# Interface edits in a minibinder against a DUF309 domain-containing protein

The target is a DUF309 domain-containing protein from Rhodobacterales.

Target sequence: MVALPSYAYVPGQMPRHPEGRFDDLRMTVRPDMTAEQLCATPAFQAGLVFLDHGFFWEAHEVLEPVWLALPDGPDRIMVQALIQLANARLKQRMARPRAVLRLCRIVEAHLQACEGRGMVMGQSPAAVRAAVDALQAEIRGDAGDVSNCAI

Starting binder: DELSQFQDPGEKFSPKYLEEAKKAADELVKLKDEEEQAIVVRRHLLEFGGEKDMRSFAMNLVEEIKKRLGDPKQKSKRQRIIYLIIIAFDLLSQ

The two are predicted to dock like this:
């Protein structure tokens, strides 16, 4: 059971979390771990929970050591996709729709590299793609609002 | 293309902060530890207060990494450092 952060940090809108705030989770990753072991770390599991509960900056922070420890291949690409999806959601909170759509395109490219492999790091590429599609739909819906005067 | 991960279509590459990028690239390519590389990347990015300045530095840094790690045998190290820069930029830019 992972404790949620006391707030969801958004750059420029509130104070940053104290330095080292997530070190307990990050330090559960060790360089010798296999992908199966990394999948089971508190860092990775917390990253998924944080992403699911809207703690996007924090998800990035705890997923990063998992990503760094993975060898080149589909497992590392999936974790990079999750990190960049978290970044896309973060940019949505910052009201940066162009950046959101750019990041969604990048995540789509990563998910194509994971196609045909079933579950990757315990994640379904199709389920992650659905999350990307949902985000894109939210951005397109907002862009259709006449009150935004969007260019 | 790695530079497209920083830009909307039609935005121009800026040579601003090239000397800062060269220094950071020299430091990064000497490191073997990815955790140290991640720390160094974030430290350099945080020297820039605005998204546009940070982007200009980050894009120059990516190009300087590509120049220094151009050998095909270095592809993995090159790509890992470049993605550290891309991902940190999206995390830290305001």

All structures and outcomes here are computed predictions, and none has been measured in the lab.

## Mutant 1: R80->W and S93->K

The starting binder is the first template. Its R80 hydrogen-bonds to the target's L70 backbone, forms a salt bridge with D72 and lies against the like-charged R76, while its S93 hydrogen-bonds to target K91.

Together, R80->W and S93->K are predicted to destabilize the complex severely. No reliable binding mode emerges, so the template stays. Lost polar contacts may be responsible, but neither edit can be blamed alone.

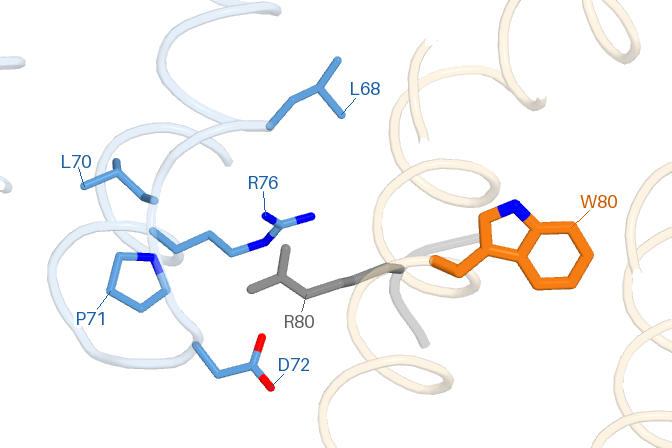
R80->W laid onto the template's pose, with the old side chain gray, the new one orange and target L68, L70, P71, D72 and R76 blue. Here and below, any dashes link polar atoms that lie close in one sampled model; the text counts only contacts that most of the models share.

## Mutant 2: E34->P

Proline replaces binder E34, a helix 3 residue that rests on target L68 and pairs with R76.

The edit is predicted to stabilize the complex, and this mutant becomes the template. P34 only grazes target L68, but binder E35 gains a salt bridge to target R26, and binder R80 settles against target W67 and L68. The polar links from binder S76 and R80 to the target's L70–D72 loop disappear. The benefit may come from this repositioning more than from proline's own contact.

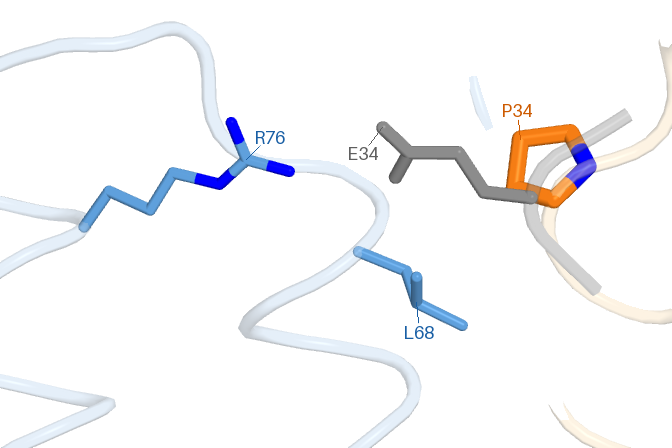
E34->P beside target L68 and R76.

## Mutant 3: E35->V and F89->K

Binder E35 now pairs with target R26, while binder F89, on helix 5, just brushes target R102.

Swapping in valine and lysine is predicted to destabilize the complex, and both edits are dropped. V35 hardly reaches target L68, K89 puts positive charge beside target R102, and binder R42 ends up near target R26. Either repulsion or the missing salt bridge could contribute.

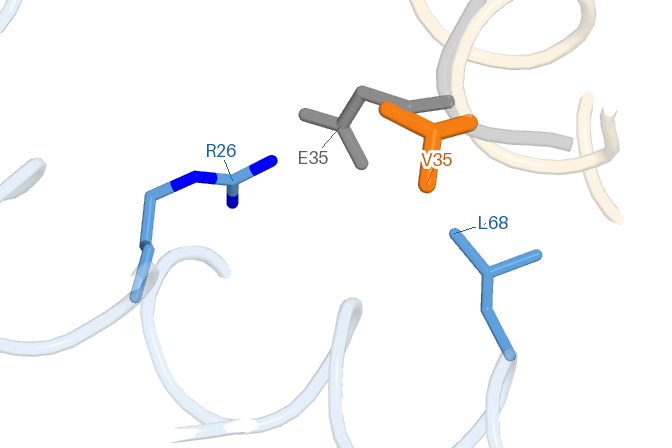
E35->V with target R26 and L68.

## Mutant 4: E35->H

Here binder E35, the partner of target R26, changes alone to histidine.

Predicted stability is essentially unchanged, and the template keeps E35. H35 lies against target P65 and L68, and binder L92 picks up target W57. The salt bridge therefore looks replaceable, at least when new packing compensates.

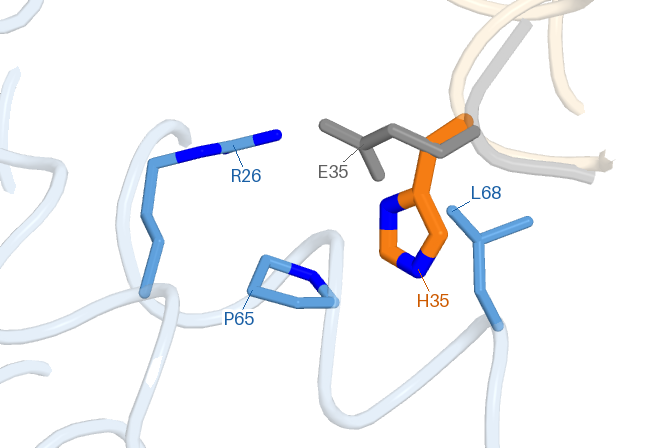
E35->H with target R26, P65 and L68.

## Mutant 5: R42->E

Binder R42, on helix 3, forms salt bridges with target E61 and E64. Glutamate reverses its charge.

This is predicted to destabilize the complex strongly, and R42 stays. The mutant has no dependable pose to inspect, but a carboxylate facing these glutamates would likely turn attraction into repulsion.

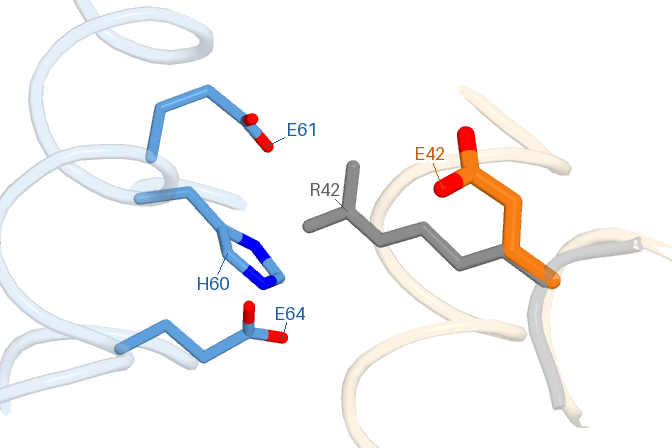
R42->E laid onto the template's pose near target H60, E61 and E64.

## Mutant 6: D90->N

On helix 5, binder D90 sits against target N87 and L103, hydrogen-bonds to Q84, makes a backbone hydrogen bond with K91 and forms a salt bridge with R102. Asparagine has nearly the same shape without the charge.

The swap is predicted to stabilize the complex and is carried forward. N90 keeps the packing and the K91 bond, no longer bonds to Q84, and holds R102 through a hydrogen bond. Binder I87 gains packing on target W67 and a backbone hydrogen bond with N87, and binder L92 meets target W57. Meanwhile, binder Q5 loses target Q84, and binder R80 leaves target W67.

A neutral amide is generally cheaper to bury than a carboxylate, which may let helix 5 seat better.

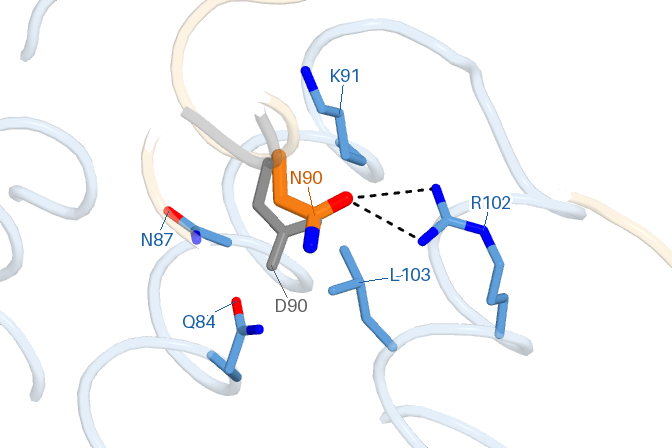
D90->N among target Q84, N87, K91, R102 and L103.

## Mutant 7: R42->N and L84->K

Asparagine replaces binder R42, the partner of target E61 and E64. Lysine replaces binder L84, which reaches from helix 5 onto target W67 and L68.

A large destabilization is predicted, with no trustworthy pose, and the template stands. The pair plausibly removes a charge attraction while pushing a charge into a hydrophobic patch, though the effects cannot be separated.

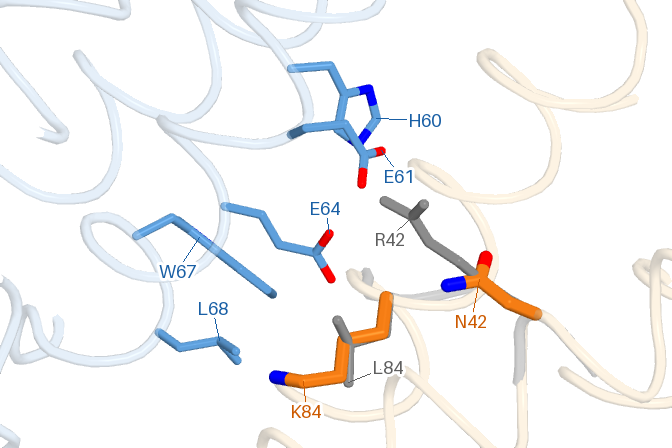
R42->N and L84->K laid onto the template's pose, with target H60, E61, E64, W67 and L68.

## Mutant 8: R42->S

This time binder R42, bridging to target E61 and E64, becomes a small, neutral serine with no accompanying edit.

Serine is also predicted to destabilize the complex greatly and is discarded. It makes no lasting contact with the target, although binder P34 now rests on target L68. Avoiding repulsion is apparently not enough: all the R42 mutants fit a need for a long, positive side chain here.

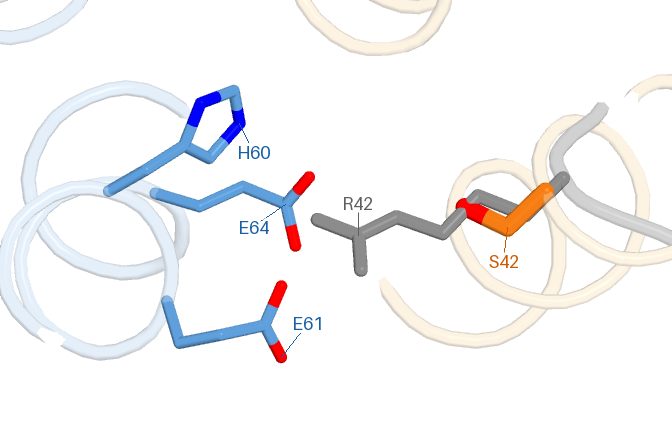
R42->S opposite target H60, E61 and E64.

## Mutant 9: R80->P and Y83->Q

Both edits fall in the binder's helix 5. R80 lies on target L68 near R76, while Y83 covers target W67, Q80 and H110 and hydrogen-bonds to Q84 and H110.

The combination is predicted to destabilize the complex sharply, so neither edit is kept. P80 only skims target W67 and R76. Q83 retains W67 and hydrogen-bonds to target Q80. Farther along, binder I87 loses its bond with target N87, and binder L92 leaves target W57. Proline may disturb the helix, but the tyrosine's replacement could matter too.

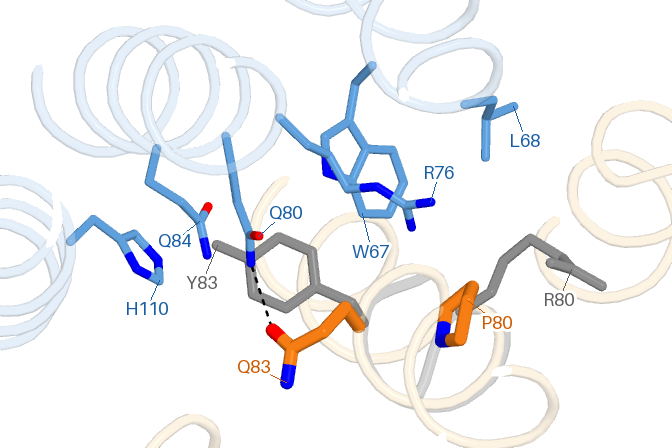
R80->P and Y83->Q with target W67, L68, R76, Q80, Q84 and H110.

## Mutant 10: F6->I

Binder F6, on helix 1, has only a glancing contact with target R102.

Isoleucine leaves predicted stability about where it was, and F6 remains. I6 is just as marginal against R102, and binder R55 moves near that arginine without evident cost. The aromatic ring seems to add little to the interface.

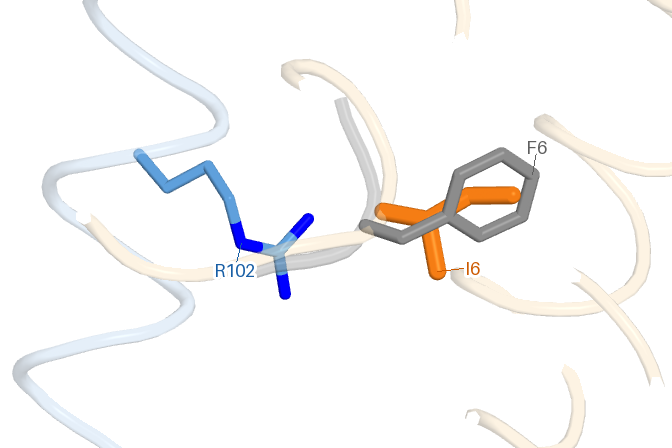
F6->I beside target R102.

## Mutant 11: I87->R

Binder I87 nestles among target H60, W67, I83 and Q84 and makes a backbone hydrogen bond with N87.

With arginine here, the complex is predicted to be far less stable, and the edit is rejected. No convincing pose is found. The likely trouble is that a long, charged side chain does not suit a snug, largely hydrophobic pocket.

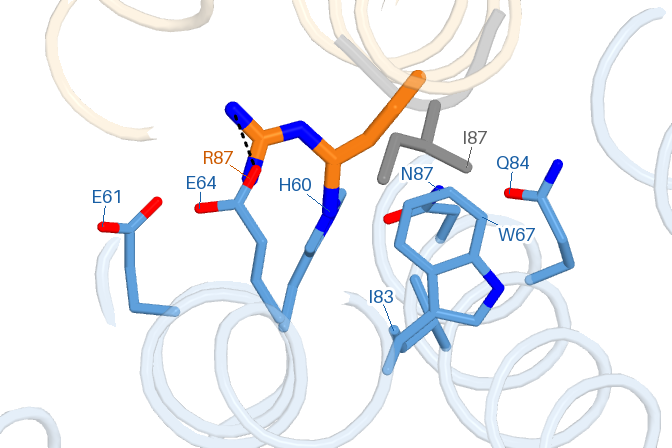
I87->R with target H60, E61, E64, W67, I83, Q84 and N87.

## Mutant 12: D8->E

In a binder loop, D8 leans on target R98 and forms salt bridges with R98 and R102. Glutamate extends the same charge by a methylene.

The predicted effect is roughly neutral, so the template keeps D8. E8 lies along both arginines and hydrogen-bonds to the target's A99 backbone, but pairs only with R102. Binder N90 also gains a hydrogen bond to target Q84. These gains may simply offset the lost salt bridge.

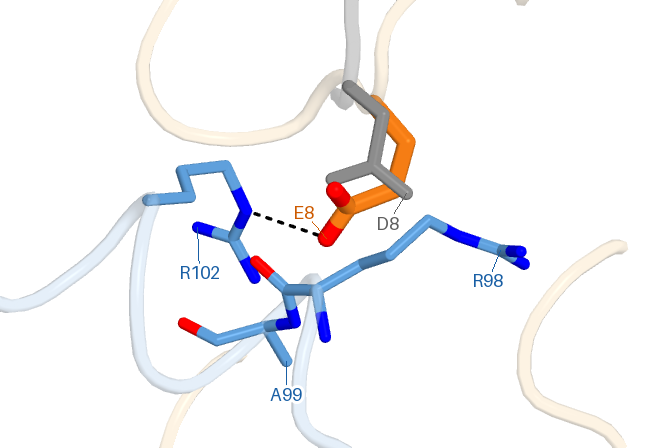
D8->E with target R98, A99 and R102.

## Mutant 13: L92->F

Near the end of helix 5, binder L92 rests against target W57.

Phenylalanine is predicted to destabilize the complex heavily, and leucine stays. F92 still touches W57, but binder I87 loses its backbone hydrogen bond with target N87, and binder R42 comes near target R26. The bulkier ring may nudge the helix out of place, although the contacts do not fully explain so large a loss.

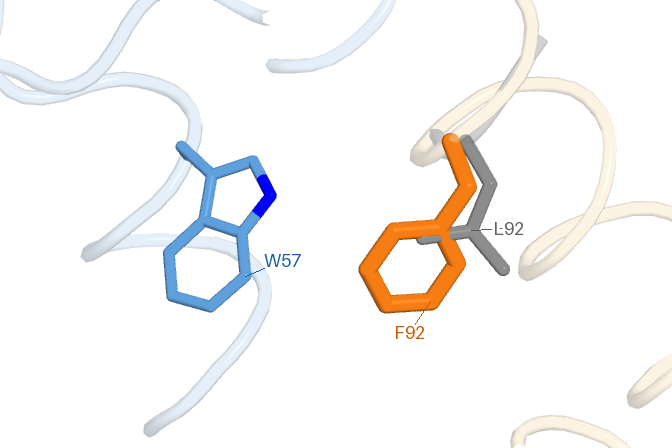
L92->F against target W57.

## Mutant 14: Q5->E

Binder Q5, on helix 1, makes a backbone hydrogen bond with target R102 and touches I106.

Glutamate is predicted to make no appreciable difference, and Q5 is retained. E5 has the same contacts, which suggests that they depend little on side-chain charge.

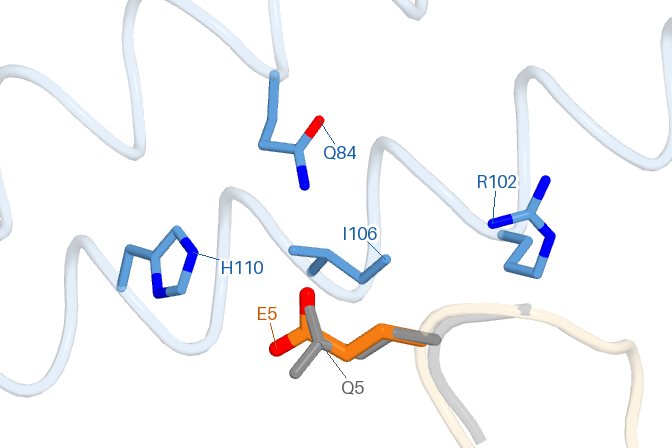
Q5->E with target Q84, R102, I106 and H110.

## Mutant 15: Q94->F

The binder's C-terminal Q94 sits against target P11 and M94 and makes a backbone hydrogen bond with R96.

Replacing it with phenylalanine is predicted to destabilize the complex, so the template is unchanged. F94 keeps M94 and R96 but loses P11. A rigid ring may fit this edge of the site less well than a flexible, polar side chain.

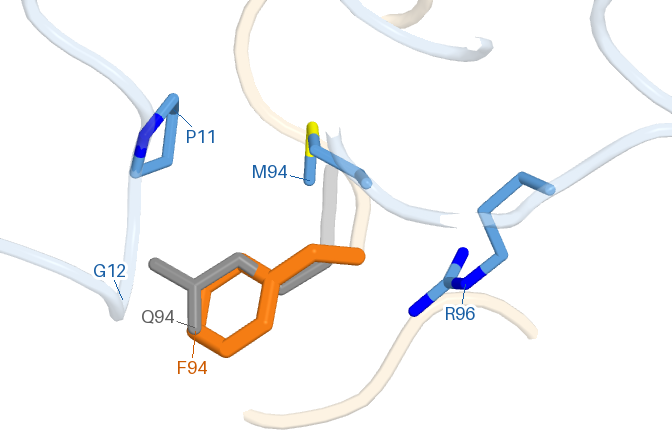
Q94->F with target P11, G12, M94 and R96.

## Mutant 16: Y83->K

Lysine replaces binder Y83, which spans target W67, Q80 and H110 and hydrogen-bonds to Q84 and H110.

The prediction is a major destabilization, and the edit is dropped. K83 holds on to W67 alone. Binder I87 gains target Q80 but loses I83 and the N87 bond, and binder D8 loses its salt bridge to target R98. The cost could come from the lost ring contacts, the added positive charge or the disturbed seating of I87.

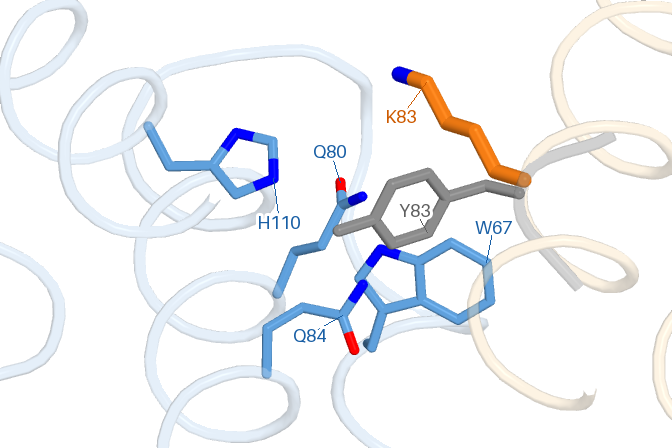
Y83->K with target W67, Q80, Q84 and H110.

## Mutant 17: D8->Y and Y83->D

Binder D8, paired with target R98 and R102, becomes tyrosine. Binder Y83, in contact with target W67, Q80, Q84 and H110, becomes aspartate.

Together the edits are predicted to stabilize the complex, and both enter the template. Y8 trades the salt bridges for packing across target R98, A99 and R102, while D83 keeps target W67 and Q80. Binder S76 and R80 regain their hydrogen bonds to target D72 and the L70 backbone, respectively. Target L68 now meets binder P34 instead of R80 and L84.

Tyrosine often lies well against arginine side chains, and an acid at binder position 83 may suit the region around target R76 better than lysine does. Neither edit is tested alone, so neither gets the credit. Still, the ring at 83 is evidently dispensable in this combination.

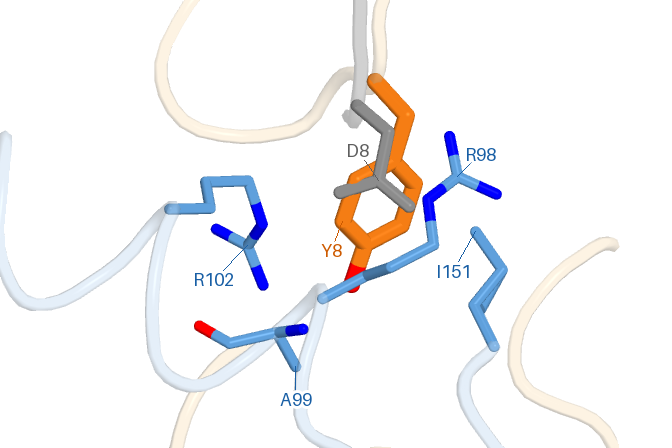
D8->Y with target R98, A99, R102 and I151.

## The design with D8->Y, E34->P, Y83->D and D90->N

Mutant 17 is the best design overall, with a confidently modelled interface and a complex predicted to be far more stable than the starting one.

Final binder: DELSQFQYPGEKFSPKYLEEAKKAADELVKLKDPEEQAIVVRRHLLEFGGEKDMRSFAMNLVEEIKKRLGDPKQKSKRQRIIDLIIIAFNLLSQ

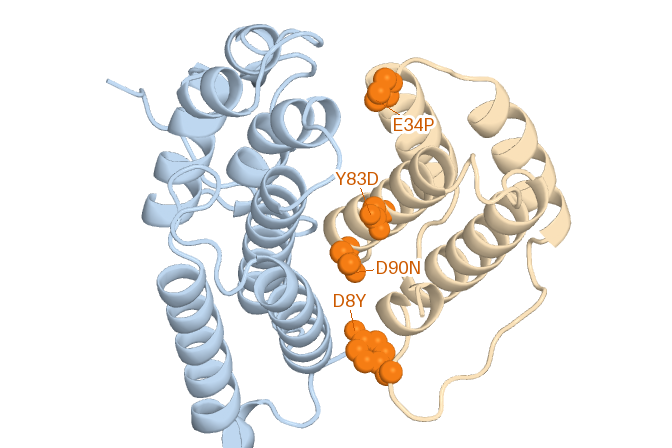
The whole final complex, with the target pale blue, the binder pale orange and side chains that differ from the start as orange spheres.

## What this target wants from a binder

The predictions favor a helix that lays aliphatic side chains along the target's W57, H60 and W67, as binder L84, I87, L91 and L92 do. Single edits support isoleucine over arginine at 87 and leucine over phenylalanine at 92. The case for L84 rests on its contacts and a paired edit, and that for L91 on contacts alone. Beside this strip, the clearest charge preference is for binder R42 opposite target E61 and E64.

Other salt bridges look negotiable. On the binder, the models prefer neutral asparagine at 90, proline at 34, and tyrosine at 8 combined with aspartate at 83. Positions 5, 6 and 35 tolerate the single edits tried there.

The predictions argue against removing the binder's R42, placing arginine at 87 or lysine at 83, and putting phenylalanine at 92 or 94. Tryptophan or proline at 80, valine at 35, and lysine at 84, 89 or 93 also deserve caution, though each appears only in an unfavorable pair.